Q: The target is 7,8-dihydro-8-oxoguanine triphosphatase from the Parcubacteria group.

Target sequence: MIHGAGVIVVNKKGEVLMQHRDNKPTIFWPDHWCYPGGSTEANEDFELAARRELEEETGYIADTLYPLIEENYKRTDEEIVRRHIFWTIYDNKQEIKCNEGSEMKFLKLEELEGKKFIPGQKQLCHLAVEQAKAKNLQ

Starting minibinder sequence: SMITYEKYMDILVEVMRIINKKGIKDPEKKKEVVREVAKKYGVTFEEFQKEIKRRGAVLYVLLPELFLIN

Predicted starting complex, target first:
């Protein structure tokens, strides 16, 4: 089974950190938006993988990662992926770099409308912001 | 079993918003919210539960015991 981990970074304004994927026909999900993440490495803990991917793609070193959802999904007829999605609070200090994709930026939830997303990720961003609100993290 | 992933996720988001806004803690009242929201999307509570089970989902935004799944 393939394992993936992802992180939704939420700032004090209730915005979410998103990558704009290049618009090239040779990549998966061209011109789509996604939050940072990727596959785990051999024997890598899911939380460690989420931290590693976030740092690699953005340079950001997260403090606390909160679990949001775990689920299985069938990527192909022969591939079932187990994915673990976390969320975290932006510290308002570290620089966010764009080490992958054409753009890395914080988006307002209303800005997600009209954009293309990897399946389920728009909704997961809404859930992460709901969790941030519940913690009074403004 | 035949609901789309996007519809399933849209239901989950709306349920979580209502539960948070109203401060609902009682598991049976949470089930009522799920049933009413799913109904808006043409989905029964049982169909929604089946989708959760099919995906092996752990919904940290909802108490797992709410659906007796994991």
């Amino acid at each position: 089974m393939i394992h993936g981990a992802g992180v939704i970074v939420v700032n004090k304004k209730g915005e979410v950190l998103m990558q704009h994927r290049d618009n090239k026909p040779t990549i998966f999900w061209p011109d789509h938006w996604c939050y940072p993440g990727g596959s785990t490495e051999a024997n890598e803990d899911f939380e460690l993988a989420a931290r590693r991917e976030l740092e690699e793609e953005t340079g950001y070193i997260a403090d606390t990662l909160y679990p949001l959802i775990e689920e299985n999904y069938k990527r192909t007829d022969e591939e079932i992926v187990r994915r673990h999605i976390f969320w975290t609070i932006y510290d308002n200090k570290q620089e966010i770099k764009c080490n992958e994709g054409s753009e890395m930026k914080f988006l307002k939830l209303e800005e997600l409308e009209g954009k293309k997303f990897i399946p389920g990720q728009k909704q997961l961003c809404h859930l992460a912001v709901e969790q941030a609100k519940a913690k009074n993290l403004q | 079993s035949m609901i789309t992933y996007e519809k399933y996720m849209d239901i989950l988001v709306e349920v979580m918003r209502i539960i948070n806004k109203k401060g609902i803690k009682d598991p049976e009242k949470k089930k009522e919210v799920v049933r009413e929201v799913a109904k808006k999307y043409g989905v029964t509570f049982e169909e929604f539960q089946k989708e959760i089970k099919r995906r092996g989902a752990v919904l940290y935004v909802l108490l797992p015991e709410l659906f007796l799944i994991n």

A: All structures and binding changes here are computed predictions, not laboratory measurements.

Q: Does Y60E give this binder better predicted affinity than the starting design has?

A: No, poorer predicted affinity. The binder's Y60, in a loop, lies along target strand residues P67 to E70, with a backbone hydrogen bond to L68 and another hydrogen bond to E70. Glutamate only grazes P67, and the binder's V61 loses contact with L68. Losing the broad ring and placing negative charge near E70 probably both hurt.

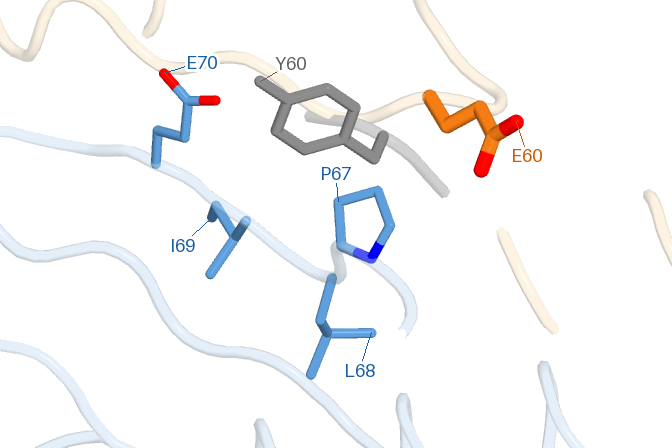
Y60E beside target P67, L68, I69 and E70, with the old side chain gray, the new one orange and target residues blue. Only one of the repeated predictions is pictured each time, with dashes for its possible hydrogen bonds; the text goes by what most predictions agree on, which may be fewer bonds.

Q: How do N20Q and V58S together alter the modelled interaction?

A: It is greatly diminished. In the binder's first helix, glutamine 20 trades asparagine's hydrogen bond to target E130 for bonds to that residue's backbone and Q131. In the loop, serine 58 keeps valine's backbone pairing with target E70 but loses its packing, and the binder's Y60 and V61 come away from target L68. A loosened loop is a plausible cause, but neither replacement is tested alone.

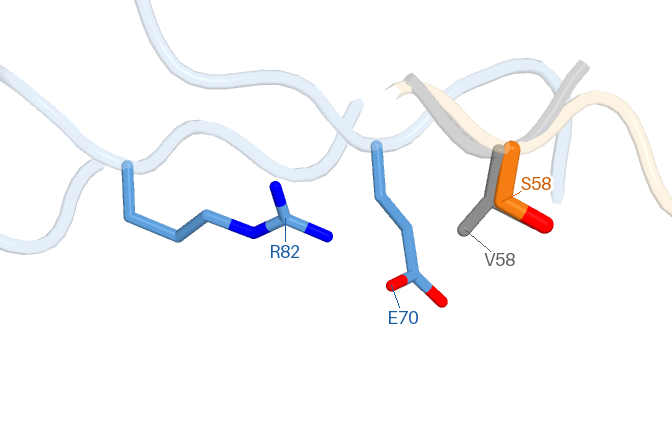
V58S near target E70 and R82.

Q: If the binder carried Y5R and M9T, would its predicted binding get stronger?

A: No, it would weaken sharply. In the first helix, Y5 hydrogen-bonds to target E71 and R83 and rests against P119 and G120. Arginine forfeits those bonds, touches Y73 and G120, and brings positive charge near the positive R83. Threonine 9 keeps methionine's contact with target Q123 but not L124. The binder's loop also loses contacts with target L68. Either replacement could be responsible.

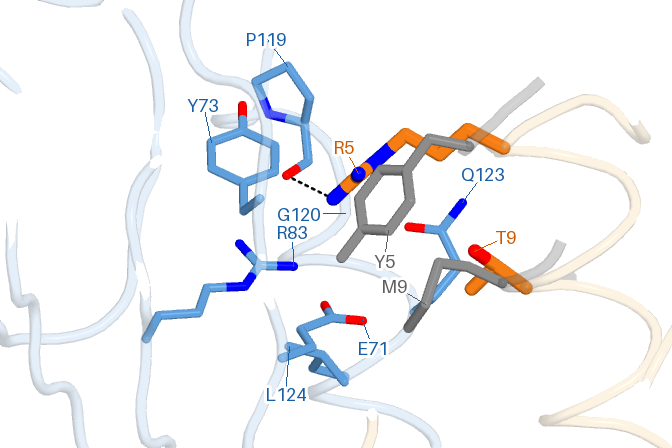
Y5R and M9T among target E71, Y73, R83, P119, G120, Q123 and L124.

Q: Does R17K improve predicted binding?

A: Yes. The binder's R17, in the first helix, has a hydrogen bond to target H126 and a salt bridge with E130, whereas lysine simply leans against E130. Those contacts don't explain the gain. R17K is carried forward into the running best.

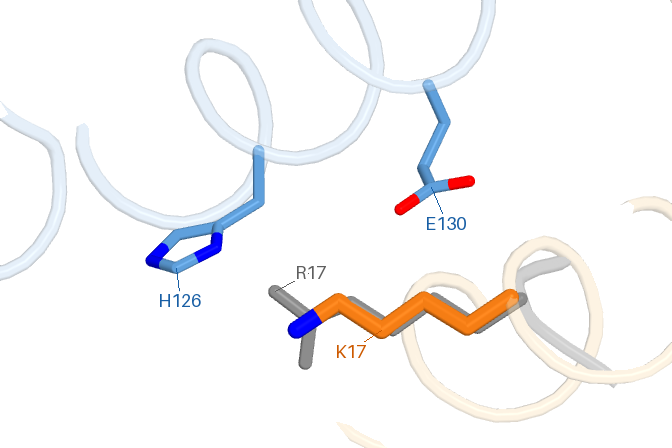
R17K beside target H126 and E130.

Q: Does G56V give better predicted affinity than the running best has?

A: No, about equal predicted affinity. This binder loop residue hydrogen-bonds through its backbone to target R82, whether it is glycine or valine. Valine adds contact with target N72, apparently to little benefit, so glycine stays.

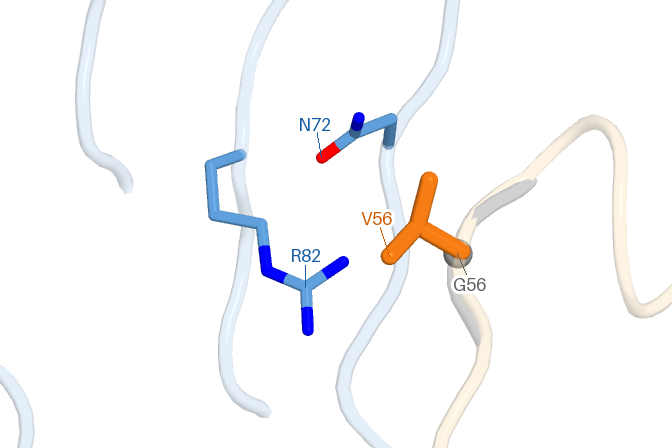
G56V near target N72 and R82.

Q: State how L12Y alters the modelled interaction.

A: It is greatly diminished. Both leucine and tyrosine at this first-helix position touch target L127. The larger, more polar tyrosine may fit poorly against that hydrophobic side chain, though the contacts don't establish this. A salt bridge that the running best has between binder R55 and target E71 also disappears.

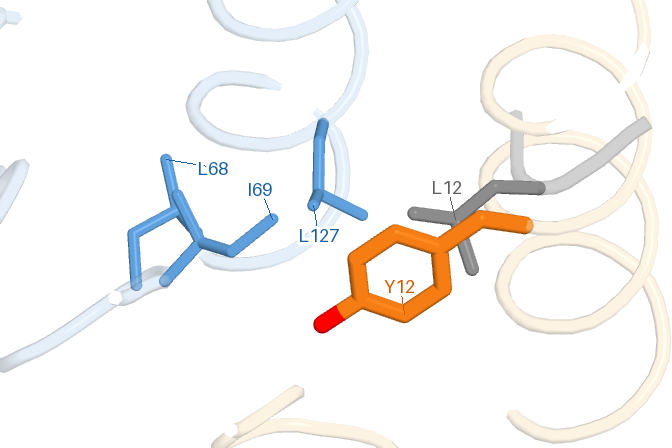
L12Y with target L68, I69 and L127.

Q: If the binder carried N20S, would its predicted binding get stronger?

A: No, it would weaken. In the running best, the binder's N20 hydrogen-bonds to both the backbone and side chain of target E130. Serine makes only glancing contact, probably because it is too short. The binder's R55 salt bridge is lost here too.

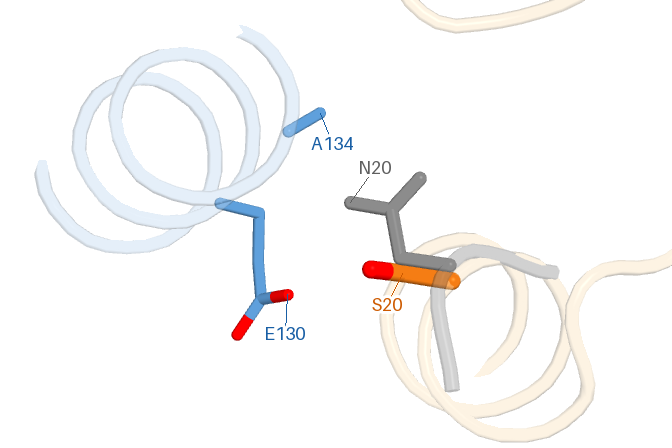
N20S near target E130 and A134.

Q: Do A57K and L59E together improve predicted binding?

A: No, they make it much worse. Loop position 57 hardly meets the target as alanine or lysine. The binder's L59, however, sits against target I69, and glutamate finds no stable partner. Nearby, binder R55 loses its salt bridge, G56 its bond to target R82, and V58 its packing against E70. A charge facing hydrophobic I69 is the likelier culprit, although the replacements aren't separated.

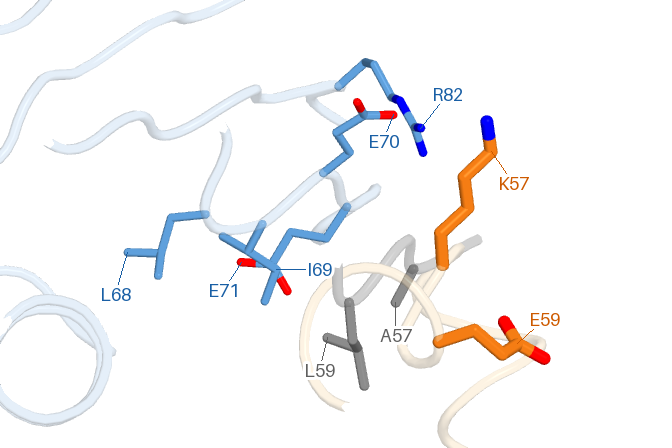
A57K and L59E beside target L68, I69, E70, E71 and R82.

Q: Does N20Y give better predicted affinity than the running best has?

A: No, far poorer predicted affinity. Tyrosine lies against target E130 and Q131 and hydrogen-bonds to Q131, but gives up asparagine's bonds to E130. The binder's R55 swaps its salt bridge for a backbone bond to target R82. Extra bulk at position 20 apparently cannot substitute for well-placed bonds to E130.

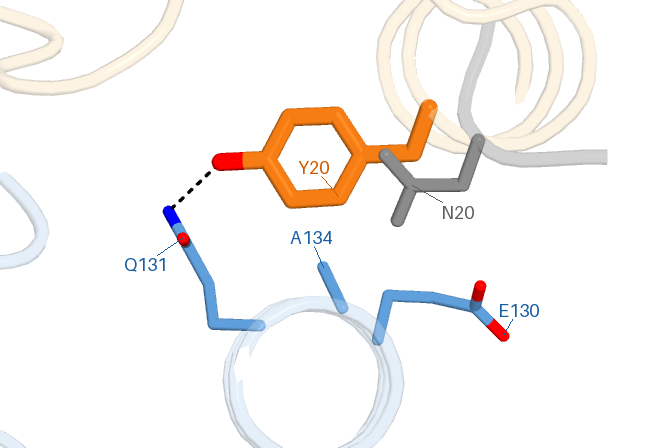
N20Y against target E130, Q131 and A134.

Q: State how Y5F alters the modelled interaction.

A: It is diminished. Phenylalanine preserves the ring's contact with target P119 and G120, but loses the contact with E71 and the hydrogen bonds to E71 and R83. Since the side chains differ only by tyrosine's hydroxyl, that group appears to matter.

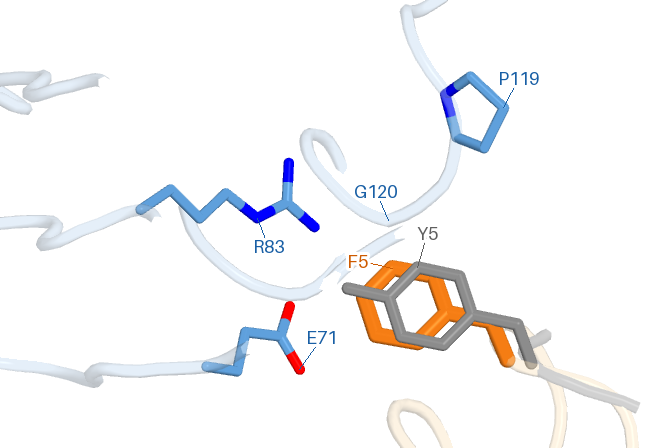
Y5F among target E71, R83, P119 and G120.

Q: If the binder carried Y5H, would its predicted binding get stronger?

A: No, it would weaken. Histidine touches target Y73 and P119 but makes none of tyrosine's bonds to E71 and R83, probably because its polar atoms don't reach as far. A new backbone bond from binder R55 to target R82 doesn't compensate.

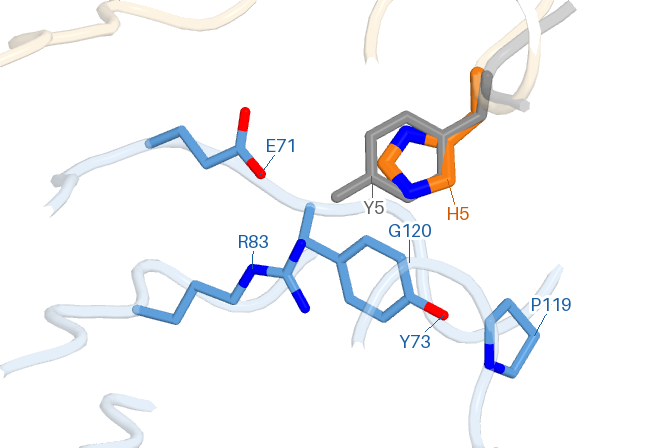
Y5H among target E71, Y73, R83, P119 and G120.

Q: Does L59P improve predicted binding?

A: No, it makes it worse. Proline still touches target I69, as leucine does. Elsewhere, binder E6 gains a hydrogen bond to the backbone of target G120, and binder R55 loses its salt bridge. Proline's short, rigid ring may cover I69 less well or strain the loop.

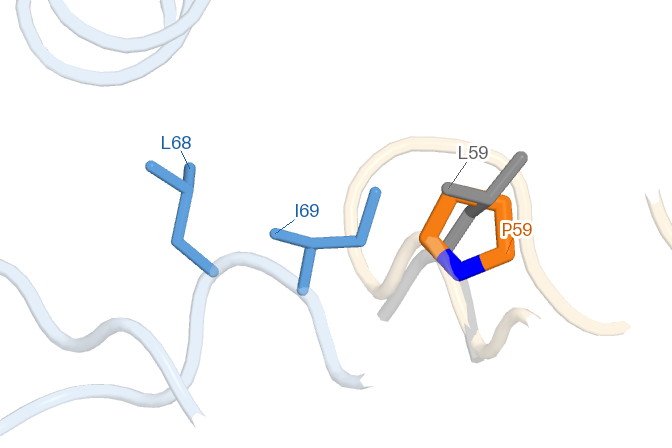
L59P beside target L68 and I69.

Q: Do Y5F and Y60F together give better predicted affinity than the running best has?

A: No, poorer predicted affinity. Position 5 again loses its bonds to target E71 and R83. Phenylalanine 60 keeps the strand contacts and backbone pairing and adds target H84, but drops the hydrogen bond to E70, while binder V58 loses its packing there. Y5F alone is already unfavorable, so the effect of Y60F remains uncertain.

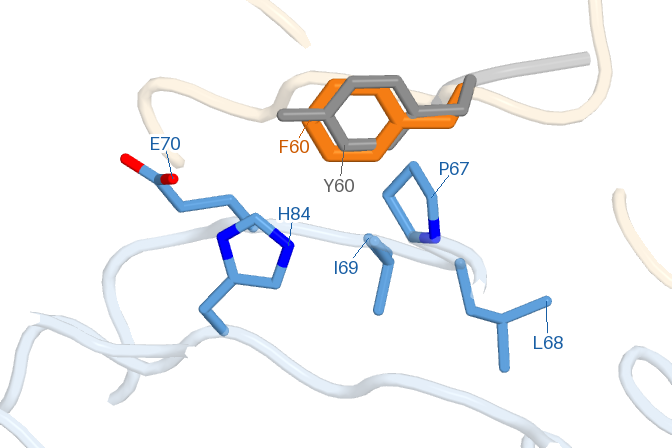
Y60F along target P67, L68, I69, E70 and H84.

Q: How do K17R and N20S together alter the modelled interaction?

A: It is greatly diminished. Lysine's packing and asparagine's hydrogen bonds at target E130 give way to faint contact from both arginine and serine. Binder R55 again trades its salt bridge for a bond to target R82. The drop is larger than with N20S alone, consistent with lysine suiting position 17 better than arginine.

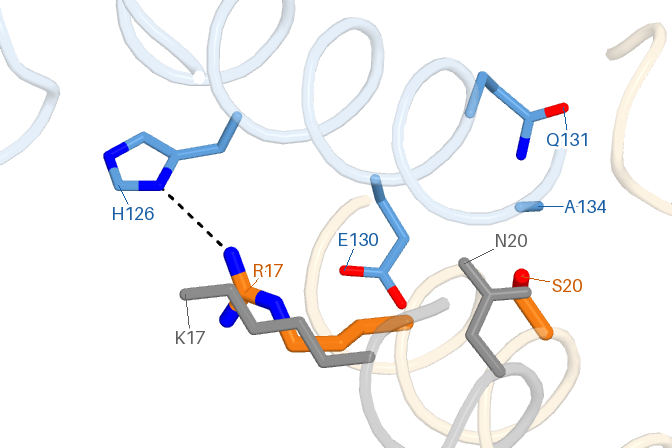
K17R and N20S near target H126, E130, Q131 and A134.

Q: If the binder carried M9L, would its predicted binding get stronger?

A: Yes, it would get stronger. Leucine keeps methionine's contacts with target Q123 and L124 and adds G120, while binder E6 settles against Q123. The branched hydrophobic side chain seems to fit this patch more snugly. Binder R55 loses its salt bridge even here, suggesting that it is dispensable. M9L joins R17K in the running best.

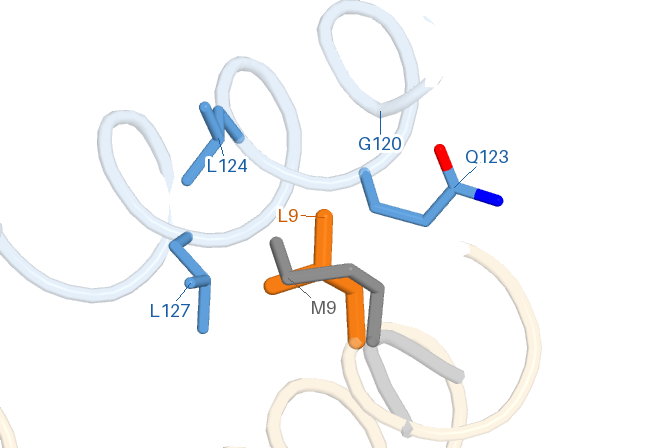
M9L against target G120, Q123, L124 and L127.

Q: Do M16V and N20H together improve predicted binding?

A: Yes. In the first helix, valine 16 keeps methionine's contact with target L127 and adds E130. Histidine 20 retains asparagine's hydrogen bond to target E130, adds bonds to its backbone and to Q131, and nestles against both residues and A134. Binder E6 leaves Q123. A compact polar ring plausibly combines packing with bonding, but the gain belongs to the pair, and both are carried forward.

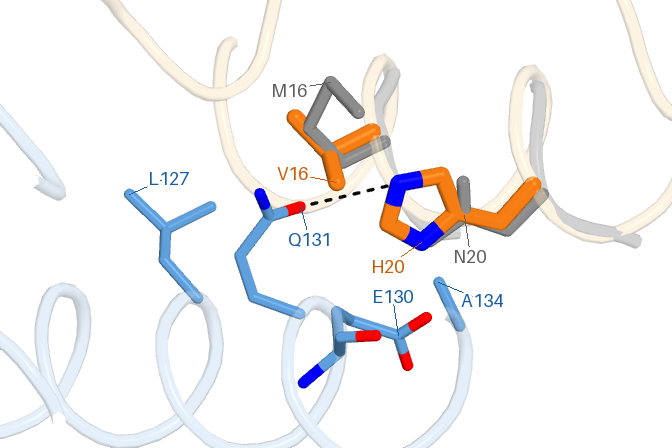
M16V and N20H beside target L127, E130, Q131 and A134.

Q: Do L9Q and R55E together give better predicted affinity than the running best has?

A: No, far poorer predicted affinity. Beforehand, binder L9 contacts target G120, Q123 and L124, and R55, in the third helix, pairs its backbone with target N72. Afterwards, the binder cannot be placed reliably, so new contacts are unknown. A polar group against L124 or a negative charge near target E71 could each be to blame.

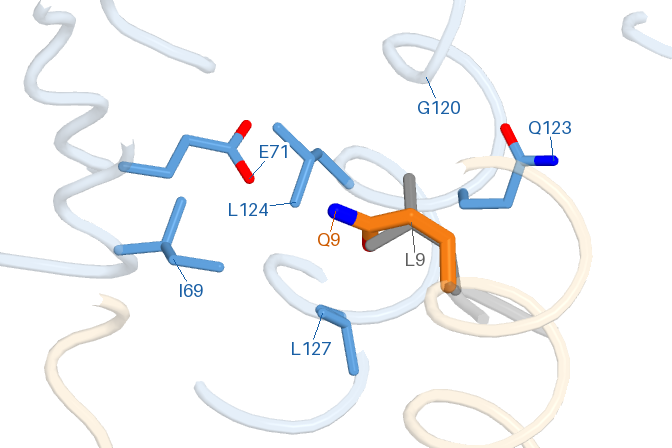
L9Q with target I69, E71, G120, Q123, L124 and L127.

Q: State how K17H alters the modelled interaction.

A: It is essentially unaltered. Histidine rests against target E130, as lysine does, and adds a hydrogen bond to it. As with arginine, extra polar bonding at this position brings no evident advantage, so lysine stays.

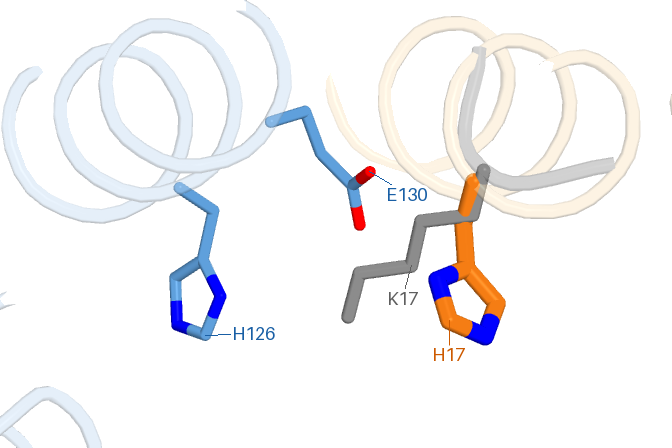
K17H beside target H126 and E130.

Q: Which candidate is best overall?

A: The one carrying M9L, M16V, R17K and N20H. It is predicted to bind far better than the starting design, and its interface is modelled with confidence.

Final sequence: SMITYEKYLDILVEVVKIIHKKGIKDPEKKKEVVREVAKKYGVTFEEFQKEIKRRGAVLYVLLPELFLIN

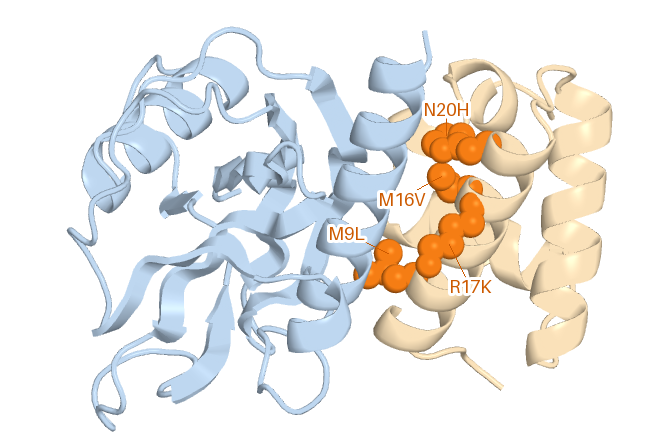
The whole final complex, with the target pale blue, the binder pale orange and side chains that differ from the start as orange spheres.

Q: What does this target want from a binder?

A: The predictions favor a helix lying along target residues 119 to 134, together with a loop paired to the target's strand at 68 to 70.

On the binder's helix, they favor tyrosine at 5, whose hydroxyl reaches target E71 and R83, and leucine at 9 and 12, against target L124 and L127. Binder D10 and V13 also contact the target, but go untested. Around target E130, they favor lysine or histidine at 17, and valine at 16 paired with histidine at 20.

In the binder's loop, they favor keeping the backbone bonds from 55, 56, 58 and 60, leucine at 59 against target I69, and tyrosine at 60 along the strand, flanked by the hydrophobic V58 and V61. Position 56 accepts glycine or valine.

They disfavor phenylalanine or histidine at 5, tyrosine at 12, serine or tyrosine at 20, proline at 59 and glutamate at 60. Polar replacements at 9, 58 and 59 also look risky, though these appear only in combinations.